Changing a minibinder against Stage III sporulation protein AH

The target was Stage III sporulation protein AH from Kurthia, or possibly one domain of it: MEFELHNDVTGDAYQSFIEAACKKSAKFHLVIRKEVAVAQSAKAILKKLEPSLIQKVEKSEWASTILDGETAYVYYYHTDDAAKKVLQQAVSSLYAWQQPNFPEDLSFFRDNGADWLATSSREQNCHLTLEPQEAKELLDKVATLQFD

The starting design was a minibinder of 94 residues: GLKDIKTLEEFLEWAEKLDLTEVFTAINRRIDRVLREKGLSDEGIKELAKLYVFFQAIPTPGNPLGKRAERRLRGLKRLNPEKFEKAIEEFKSQ

Predicted structure:
């Protein structure tokens, strides 16, 4: 079942949201789009996440986006405690994951590879793929979260 | 291709020759191209509004790529709803 977030997840809600995402997911991705600048802050985040890196792949599709004829760098990471802390400390909102200052489109995937969260930060939308009971638990744990 | 289609009638004739997965893939790729080249400029919004009208004219029977296109177009409309709705109305009145 798919649920959409109409508003950004910010502040303390963002912190709790990342906590929940890392508990439910085996991995996440961040994306570097080649046509957008990459600031030193974004490079620093990629460096801090290196110990958690699973793989870097060059492709034209990721959780939220299909490119026409171009590729981006998609970085996949374990949802380990070190990575979780980096995600919580780097930004204070879900849609803040945008170039140039940060990598793009934080998204989370279950152990079997299915989506948990797919974001398009620049387009300010995302969806969660949850069972109804999981959605209820998430709403209980993350203050101010609303989705349909 | 889809970038050269100007009217709903042309779109429906073009789409009729394809399966829904091909149509939705083209719509998703066209959204990315418009955003990359034009962003949310007046011209970009006019192109996205046209895609919105095209999308609404075809069945979306739970196809994953169709759901992706729908979410993207709704989200983009949400960012500038008055200008987007005006562009939809202008396109439909032609």
């Amino acid at each position: 079942m798919e649920f959409e977030l109409h508003n950004d997840v910010t502040g303390d809600a963002y912190q709790s949201f990342i906590e929940a995402a890392c508990k439910k997911s085996a991995k996440f991705h961040l994306v570097i789009r080649k046509e957008v600048a990459v600031a030193q802050s974004a490079k620093a985040i990629l460096k801090k996440l290196e110990p958690s890196l699973i793989q870097k792949v060059e492709k034209s599709e990721w959780a939220s986006t299909i490119l026409d004829g171009e590729t981006a760098y998609v970085y996949y990471y374990h949802t380990d405690d070190a990575a979780k802390k980096v995600l919580q400390q780097a930004v204070s909102s879900l849609y803040a994951w945008q170039q140039p200052n940060f990598p793009e489109d934080l998204s989370f995937f279950r152990d079997n590879g299915a989506d948990w969260l797919a974001t398009s930060s620049r387009e300010q939308n995302c969806h969660l793929t949850l069972e109804p009971q999981e959605a209820k638990e998430l709403l209980d744990k993350v203050a101010t979260l609303q989705f349909d | 291709g889809l970038k050269d289609i100007k009217t709903l009638e042309e779109f429906l004739e073009w789409a009729e020759k394809l399966d829904l997965t091909e149509v939705f893939t083209a719509i998703n790729r066209r959204i990315d191209r418009v955003l990359r080249e034009k962003g949310l400029s007046d011209e970009g919004i006019k192109e996205l509004a046209k895609l919105y009208v095209f999308f609404q004219a075809i069945p979306t029977p739970g196809n994953p790529l169709g759901k992706r296109a729908e979410r993207r177009l709704r989200g983009l409309k949400r960012l500038n709803p008055e200008k987007f709705e005006k562009a939809i109305e202008e396109f439909k009145s032609q």

The site was rich in acidic residues. The binder's helix 2 lay against target loops carrying I66, L67, D68 and E70, along with R33 and E35. Helix 4 reached from the target's E61 and S64, past E123, to strands bearing E2, E4, Q124 and H127. Notice that each chain had an R33 of its own.

All the structures and binding effects here were computed, not measured, so however plausible they sound, they are only predictions. Each variant was made from, and compared with, the best design so far, which I'll call the template.

We begin with R33H. The binder's R33, on helix 2, lay against the target's D68, forming a salt bridge with its side chain and a hydrogen bond with its backbone. The modelled interface deteriorated sharply, and the binder could not be placed reliably. Histidine, shorter and mostly uncharged, probably could not reproduce that double hold.

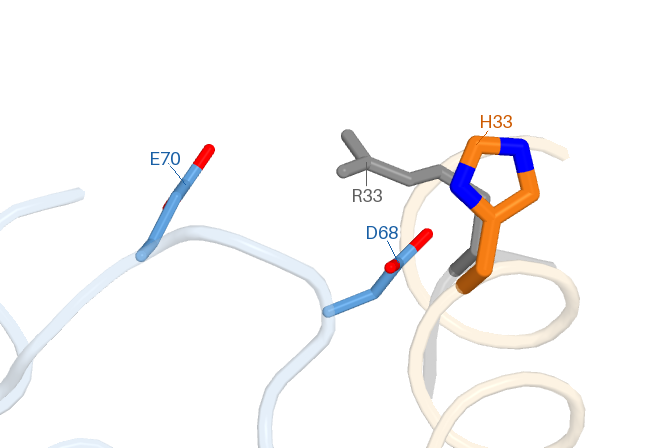
R33H near the target's D68 and E70, with the old side chain in gray, the new one in orange and target residues in blue. Here and below, any dashes link polar atoms that lie close in one sampled model; the text follows the consensus of the predictions, so the two can differ.

On helix 4, R71S replaced an arginine that paired with the target's E2, touched E4 and hydrogen-bonded to H127. The result was a large deterioration, with no dependable model of the complex. Serine may have been too small to reach those strands.

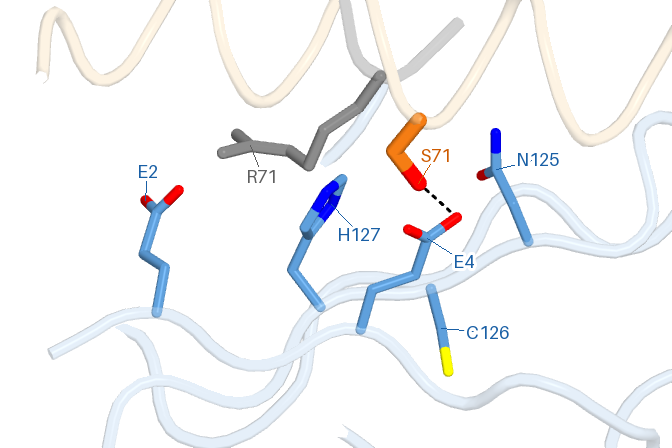
R71S with the target's E2, E4 and H127.

R36M+R72K altered two arginines: R36 formed salt bridges with the target's E35 and E70, close to its like-charged R33, and R72 formed one with E123. The modelled interface deteriorated. The binder's position became uncertain, perhaps because charge pairing suffered, but neither change could be blamed separately.

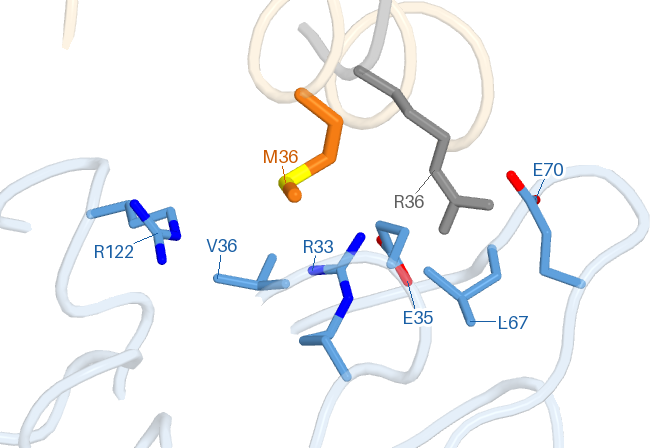
R36M among the target's R33, E35 and E70.

R29E reversed the charge of a helix 2 residue resting on the target's I66 and D68. Here the modelled interface deteriorated greatly. No convincing arrangement emerged, though repulsion between the new glutamate and D68 is a reasonable guess at the cause.

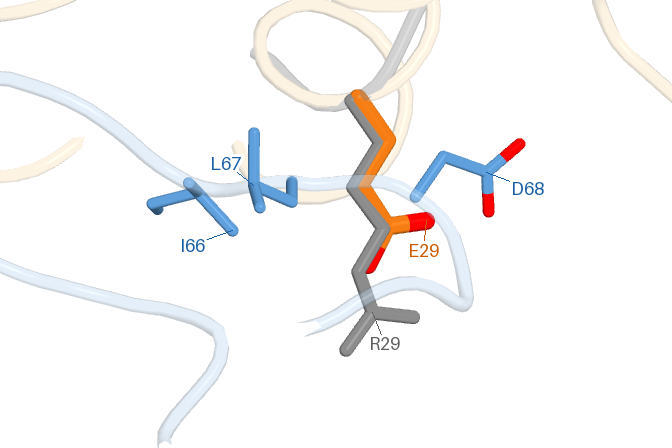
R29E, laid onto the earlier design's pose, beside the target's I66, L67 and D68.

Next came L79K, at a helix 4 leucine that leaned on the target's Q124. The modelled interface held about level, and the template stayed. Lysine kept the contact and added a hydrogen bond to Q124's backbone. Elsewhere, the binder's R78 gained a salt bridge to the target's D148, while its R71 lost the hydrogen bond to H127, so gains and losses may have cancelled.

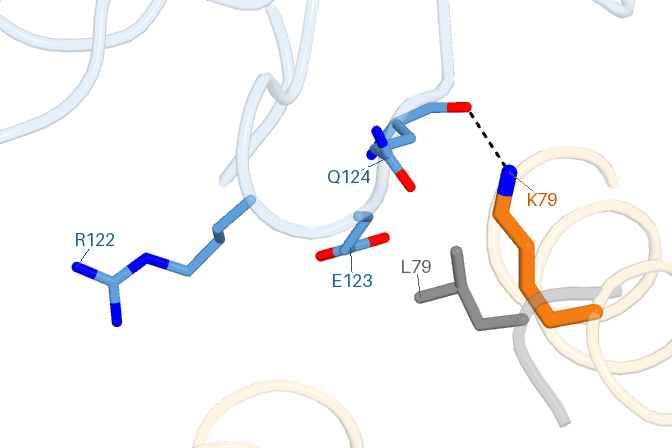
L79K beside the target's R122, E123 and Q124.

L76D+R78E put two acids on helix 4, where L76 had touched the target's E123 and R78 had hydrogen-bonded to its H6. A severe deterioration followed, leaving no trustworthy placement. Extra negative charge probably suited this acidic surface poorly, although the two changes were never separated.

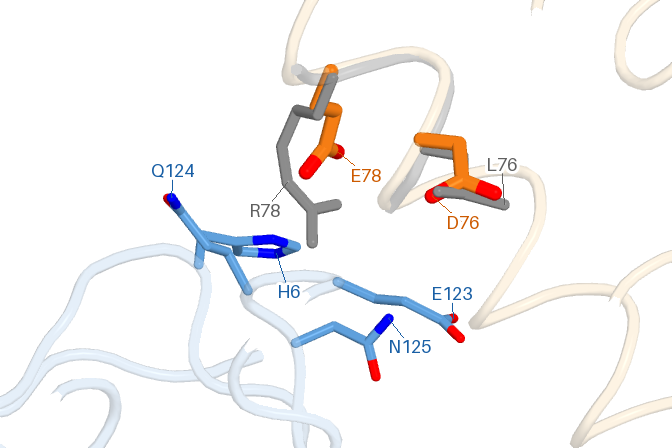
L76D+R78E, laid onto the earlier design's pose, with the target's H6, E123, Q124 and N125.

L65R+L79R put two arginines on the same helix. L65 had only grazed the target's I66, and L79 had rested on Q124. The modelled interface improved greatly, and this variant became the template. R65 formed a salt bridge with the target's E61 and lay against I66, R79 added a hydrogen bond to Q124, and the binder's R78 gained a salt bridge to E4. Long, positive side chains plausibly complemented the acidic site, but the credit belongs to the pair.

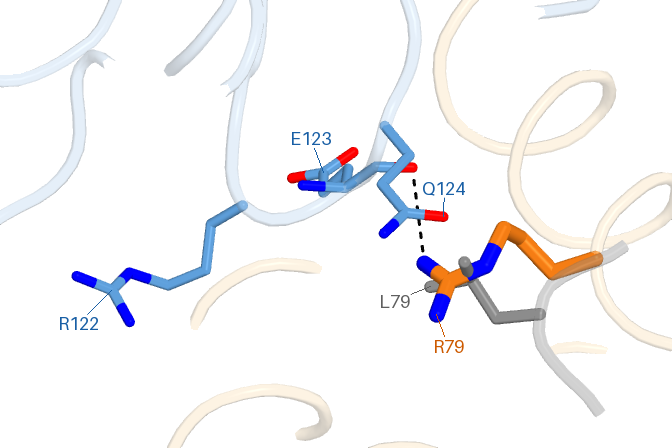
L79R with the target's R122, E123 and Q124.

R72Y exchanged the helix 4 arginine paired with the target's E123 for an aromatic residue. The modelled interface deteriorated markedly. Tyrosine still touched E123 but could not form the salt bridge, a likely cause of the decline. The binder also lost hydrogen bonds from D32 to the target's D68 backbone and from R79 to Q124.

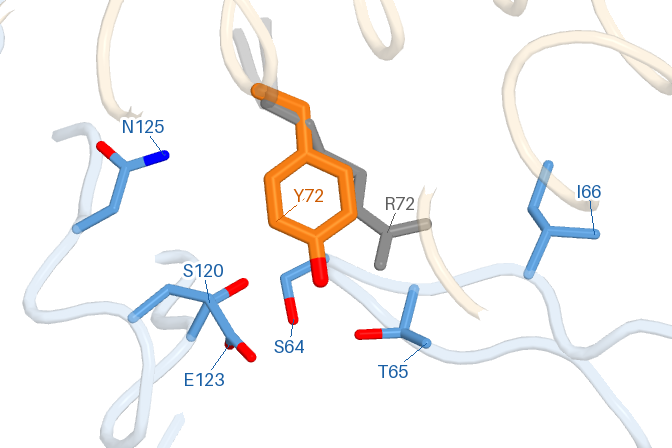
R72Y amid the target's S64, T65, I66 and E123.

Back on helix 2, R36V replaced an arginine that, in this template, paired with the target's E70 and sat near its R33. This brought a steep deterioration in the modelled interface. Valine scarcely reached the target's R33 and E35, and the binder's D32 and R33 each lost a contact with D68. A short, branched, nonpolar side chain seemed ill suited to these charged loops.

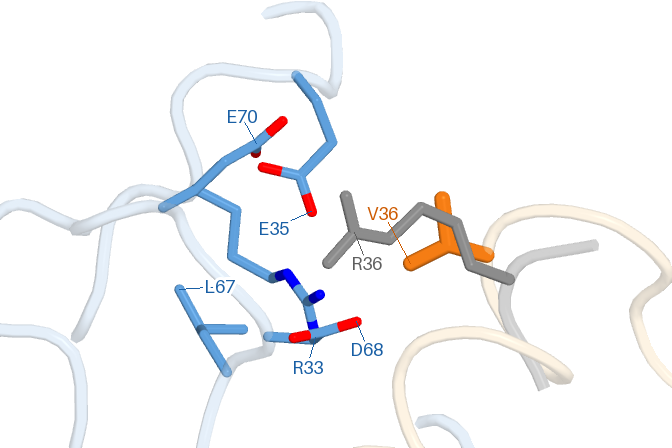
R36V facing the target's R33, E35, D68 and E70.

R29H+R68Q involved both helices. R29 lay on the target's D68, while R68 ran along its S64, T65 and I66, paired with E61 and hydrogen-bonded to the backbone of W62 and A63. The modelled interface deteriorated. H29 made a hydrogen bond to D68, and Q68 made one to the I66 backbone, but the binder's N28 lost touch with I66 and its D32 lost a salt bridge to the target's R33. Those losses may have outweighed the new bonds, though which change caused them was unclear.

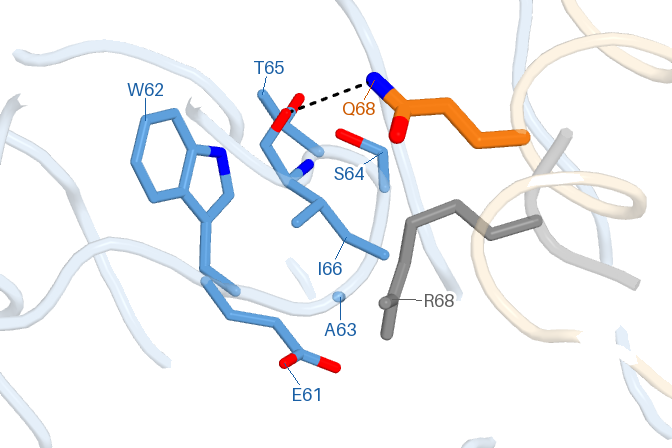
R68Q along the target loop from E61 to I66.

R68M changed that same helix 4 arginine alone, with its salt bridge to the target's E61 and its backbone hydrogen bonds. The modelled interface improved, and M68 joined the template. Methionine gave up those polar bonds and simply lay against the target's S64, T65 and I66. Perhaps a flexible, nonpolar chain fitted this stretch better, with the binder's R65 already supplying a partner for E61. The contacts alone did not explain the gain.

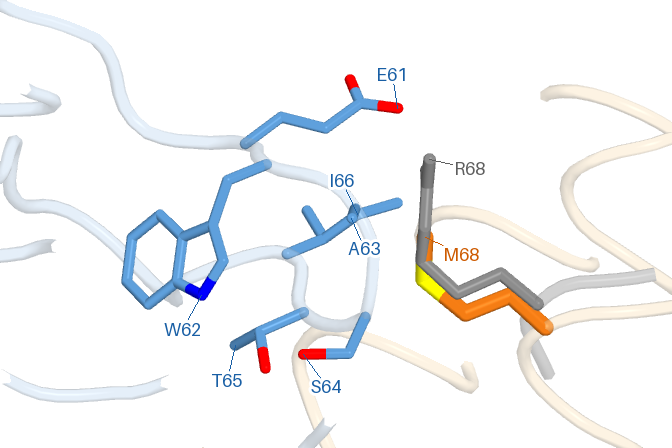
R68M with the target's E61, S64, T65 and I66.

D32E+R79K preserved both charges. D32, on helix 2, paired with the target's R33, touched L67 and hydrogen-bonded to the D68 backbone; R79 bonded to Q124 and the E123 backbone. The modelled interface was essentially unchanged, and neither change was kept. E32 retained the salt bridge and the L67 contact, but lost the backbone bond and approached the target's acidic E35 and E123. K79 still bonded to Q124. Apparently enough of the original chemistry survived.

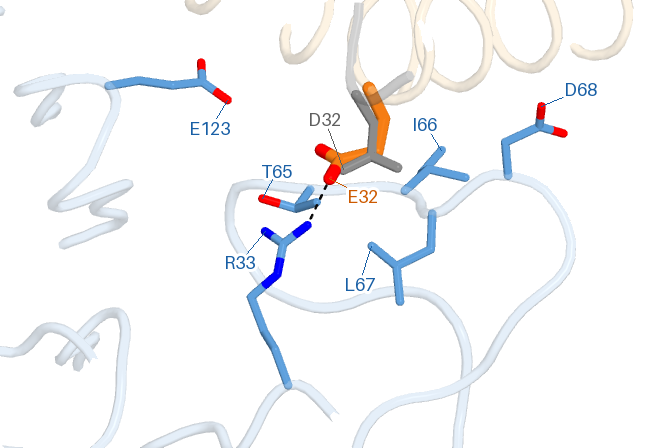
D32E near the target's R33, L67, D68 and E123.

N28M replaced a helix 2 asparagine that rested on the target's I66. An improvement in the modelled interface made this the new template. Methionine covered T65 as well as I66, probably offering more nonpolar surface to that loop. The binder's R71 may have contributed too, gaining a salt bridge to the target's D115 and a backbone hydrogen bond with N125.

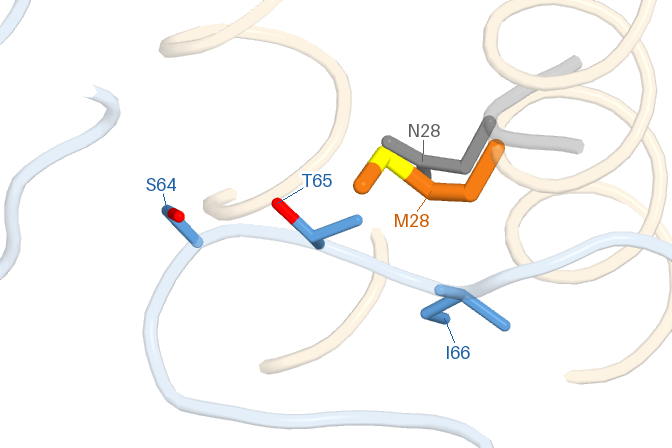
N28M against the target's S64, T65 and I66.

R36Q returned to the arginine that touched the target's E35 and paired with E70. The modelled interface neither improved nor deteriorated appreciably, so the template kept R36. Glutamine still lay against E35, and the binder's R33 took up a salt bridge with E70. Set beside valine, this suggested that reach and polarity mattered more here than charge.

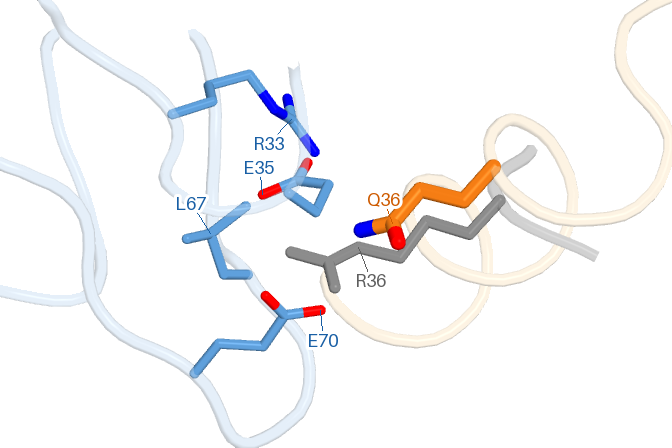
R36Q with the target's R33, E35, L67 and E70.

D32V+R36L made two helix 2 positions nonpolar. D32 had engaged the target's R33, L67 and D68, and R36 its E35 and E70. The modelled interface deteriorated heavily. V32 touched the target's T65 and L67, while L36 hardly met either glutamate. Both salt bridges from these positions were gone, along with D32's bond to the D68 backbone. That loss was a likely cause, though each change's share was unknown.

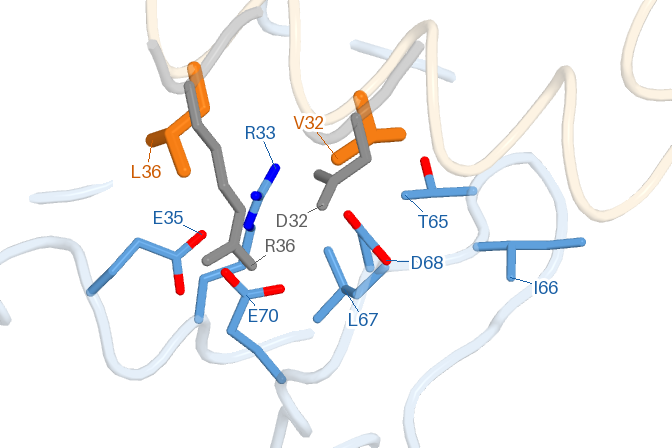
D32V+R36L among the target's R33, E35, T65, L67 and E70.

R71Q altered the helix 4 arginine that now paired with the target's E2 and D115, lay on H127 and made a backbone hydrogen bond with N125. There was little difference in the modelled interface, and the template stood. Glutamine lost both salt bridges but kept the H127 and N125 contacts, and the binder's K67 came to touch E2. Given serine's result on an earlier template, length may have counted for more than charge.

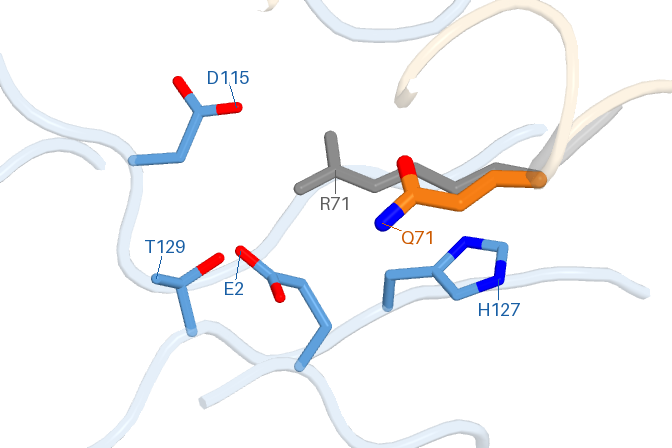
R71Q near the target's E2, D115, H127 and T129.

D32L changed only the aspartate that paired with the target's R33, touched L67 and bonded to the D68 backbone. The modelled interface deteriorated by a wide margin. Leucine lay on I66 instead, the binder's R33 lost its own hydrogen bond to the D68 backbone, and M28 lost contact with T65. New hydrogen bonds from the binder's R72 did not compensate. The acid probably helped to position helix 2 against the loop.

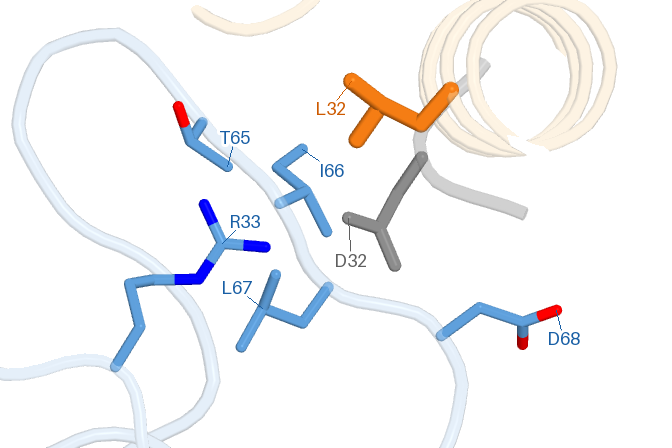
D32L beside the target's R33, I66, L67 and D68.

The best design overall carried N28M+L65R+R68M+L79R, and its confidently modelled interface was greatly improved over the start. Its sequence was: GLKDIKTLEEFLEWAEKLDLTEVFTAIMRRIDRVLREKGLSDEGIKELAKLYVFFQAIPTPGNPRGKMAERRLRGLKRRNPEKFEKAIEEFKSQ

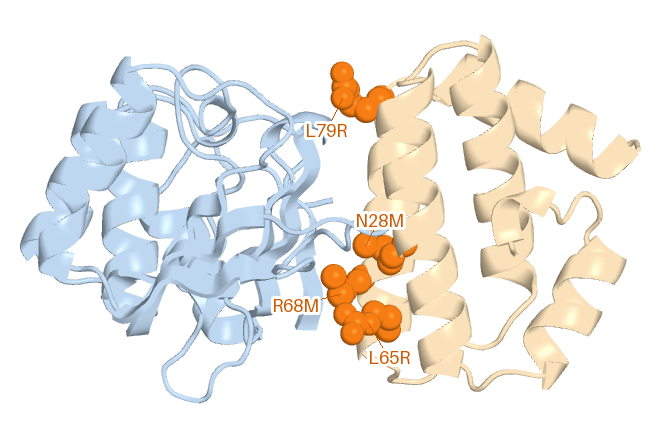
The whole final complex, with the target in pale blue, the binder in pale orange and the side chains that differ from the start as orange spheres.

So what did this target want from a binder? The predictions favored two helices presenting mostly positive side chains, with a nonpolar patch formed by methionines at 28 and 68 over the target's T65 and I66. They favored arginine at binder position 33 for the target's D68 and at 72 for E123, and, as a pair, arginines at 65 and 79 for E61 and Q124. The exception was position 32, where an acid met the target's R33. At binder positions 36 and 71, a long polar side chain seemed sufficient, since glutamine did about as well as arginine.

The predictions disfavored an acid at binder position 29, acids at 76 and 78 together, histidine at 33, tyrosine at 72, short side chains at 36 or 71, and nonpolar replacements for the acid at 32.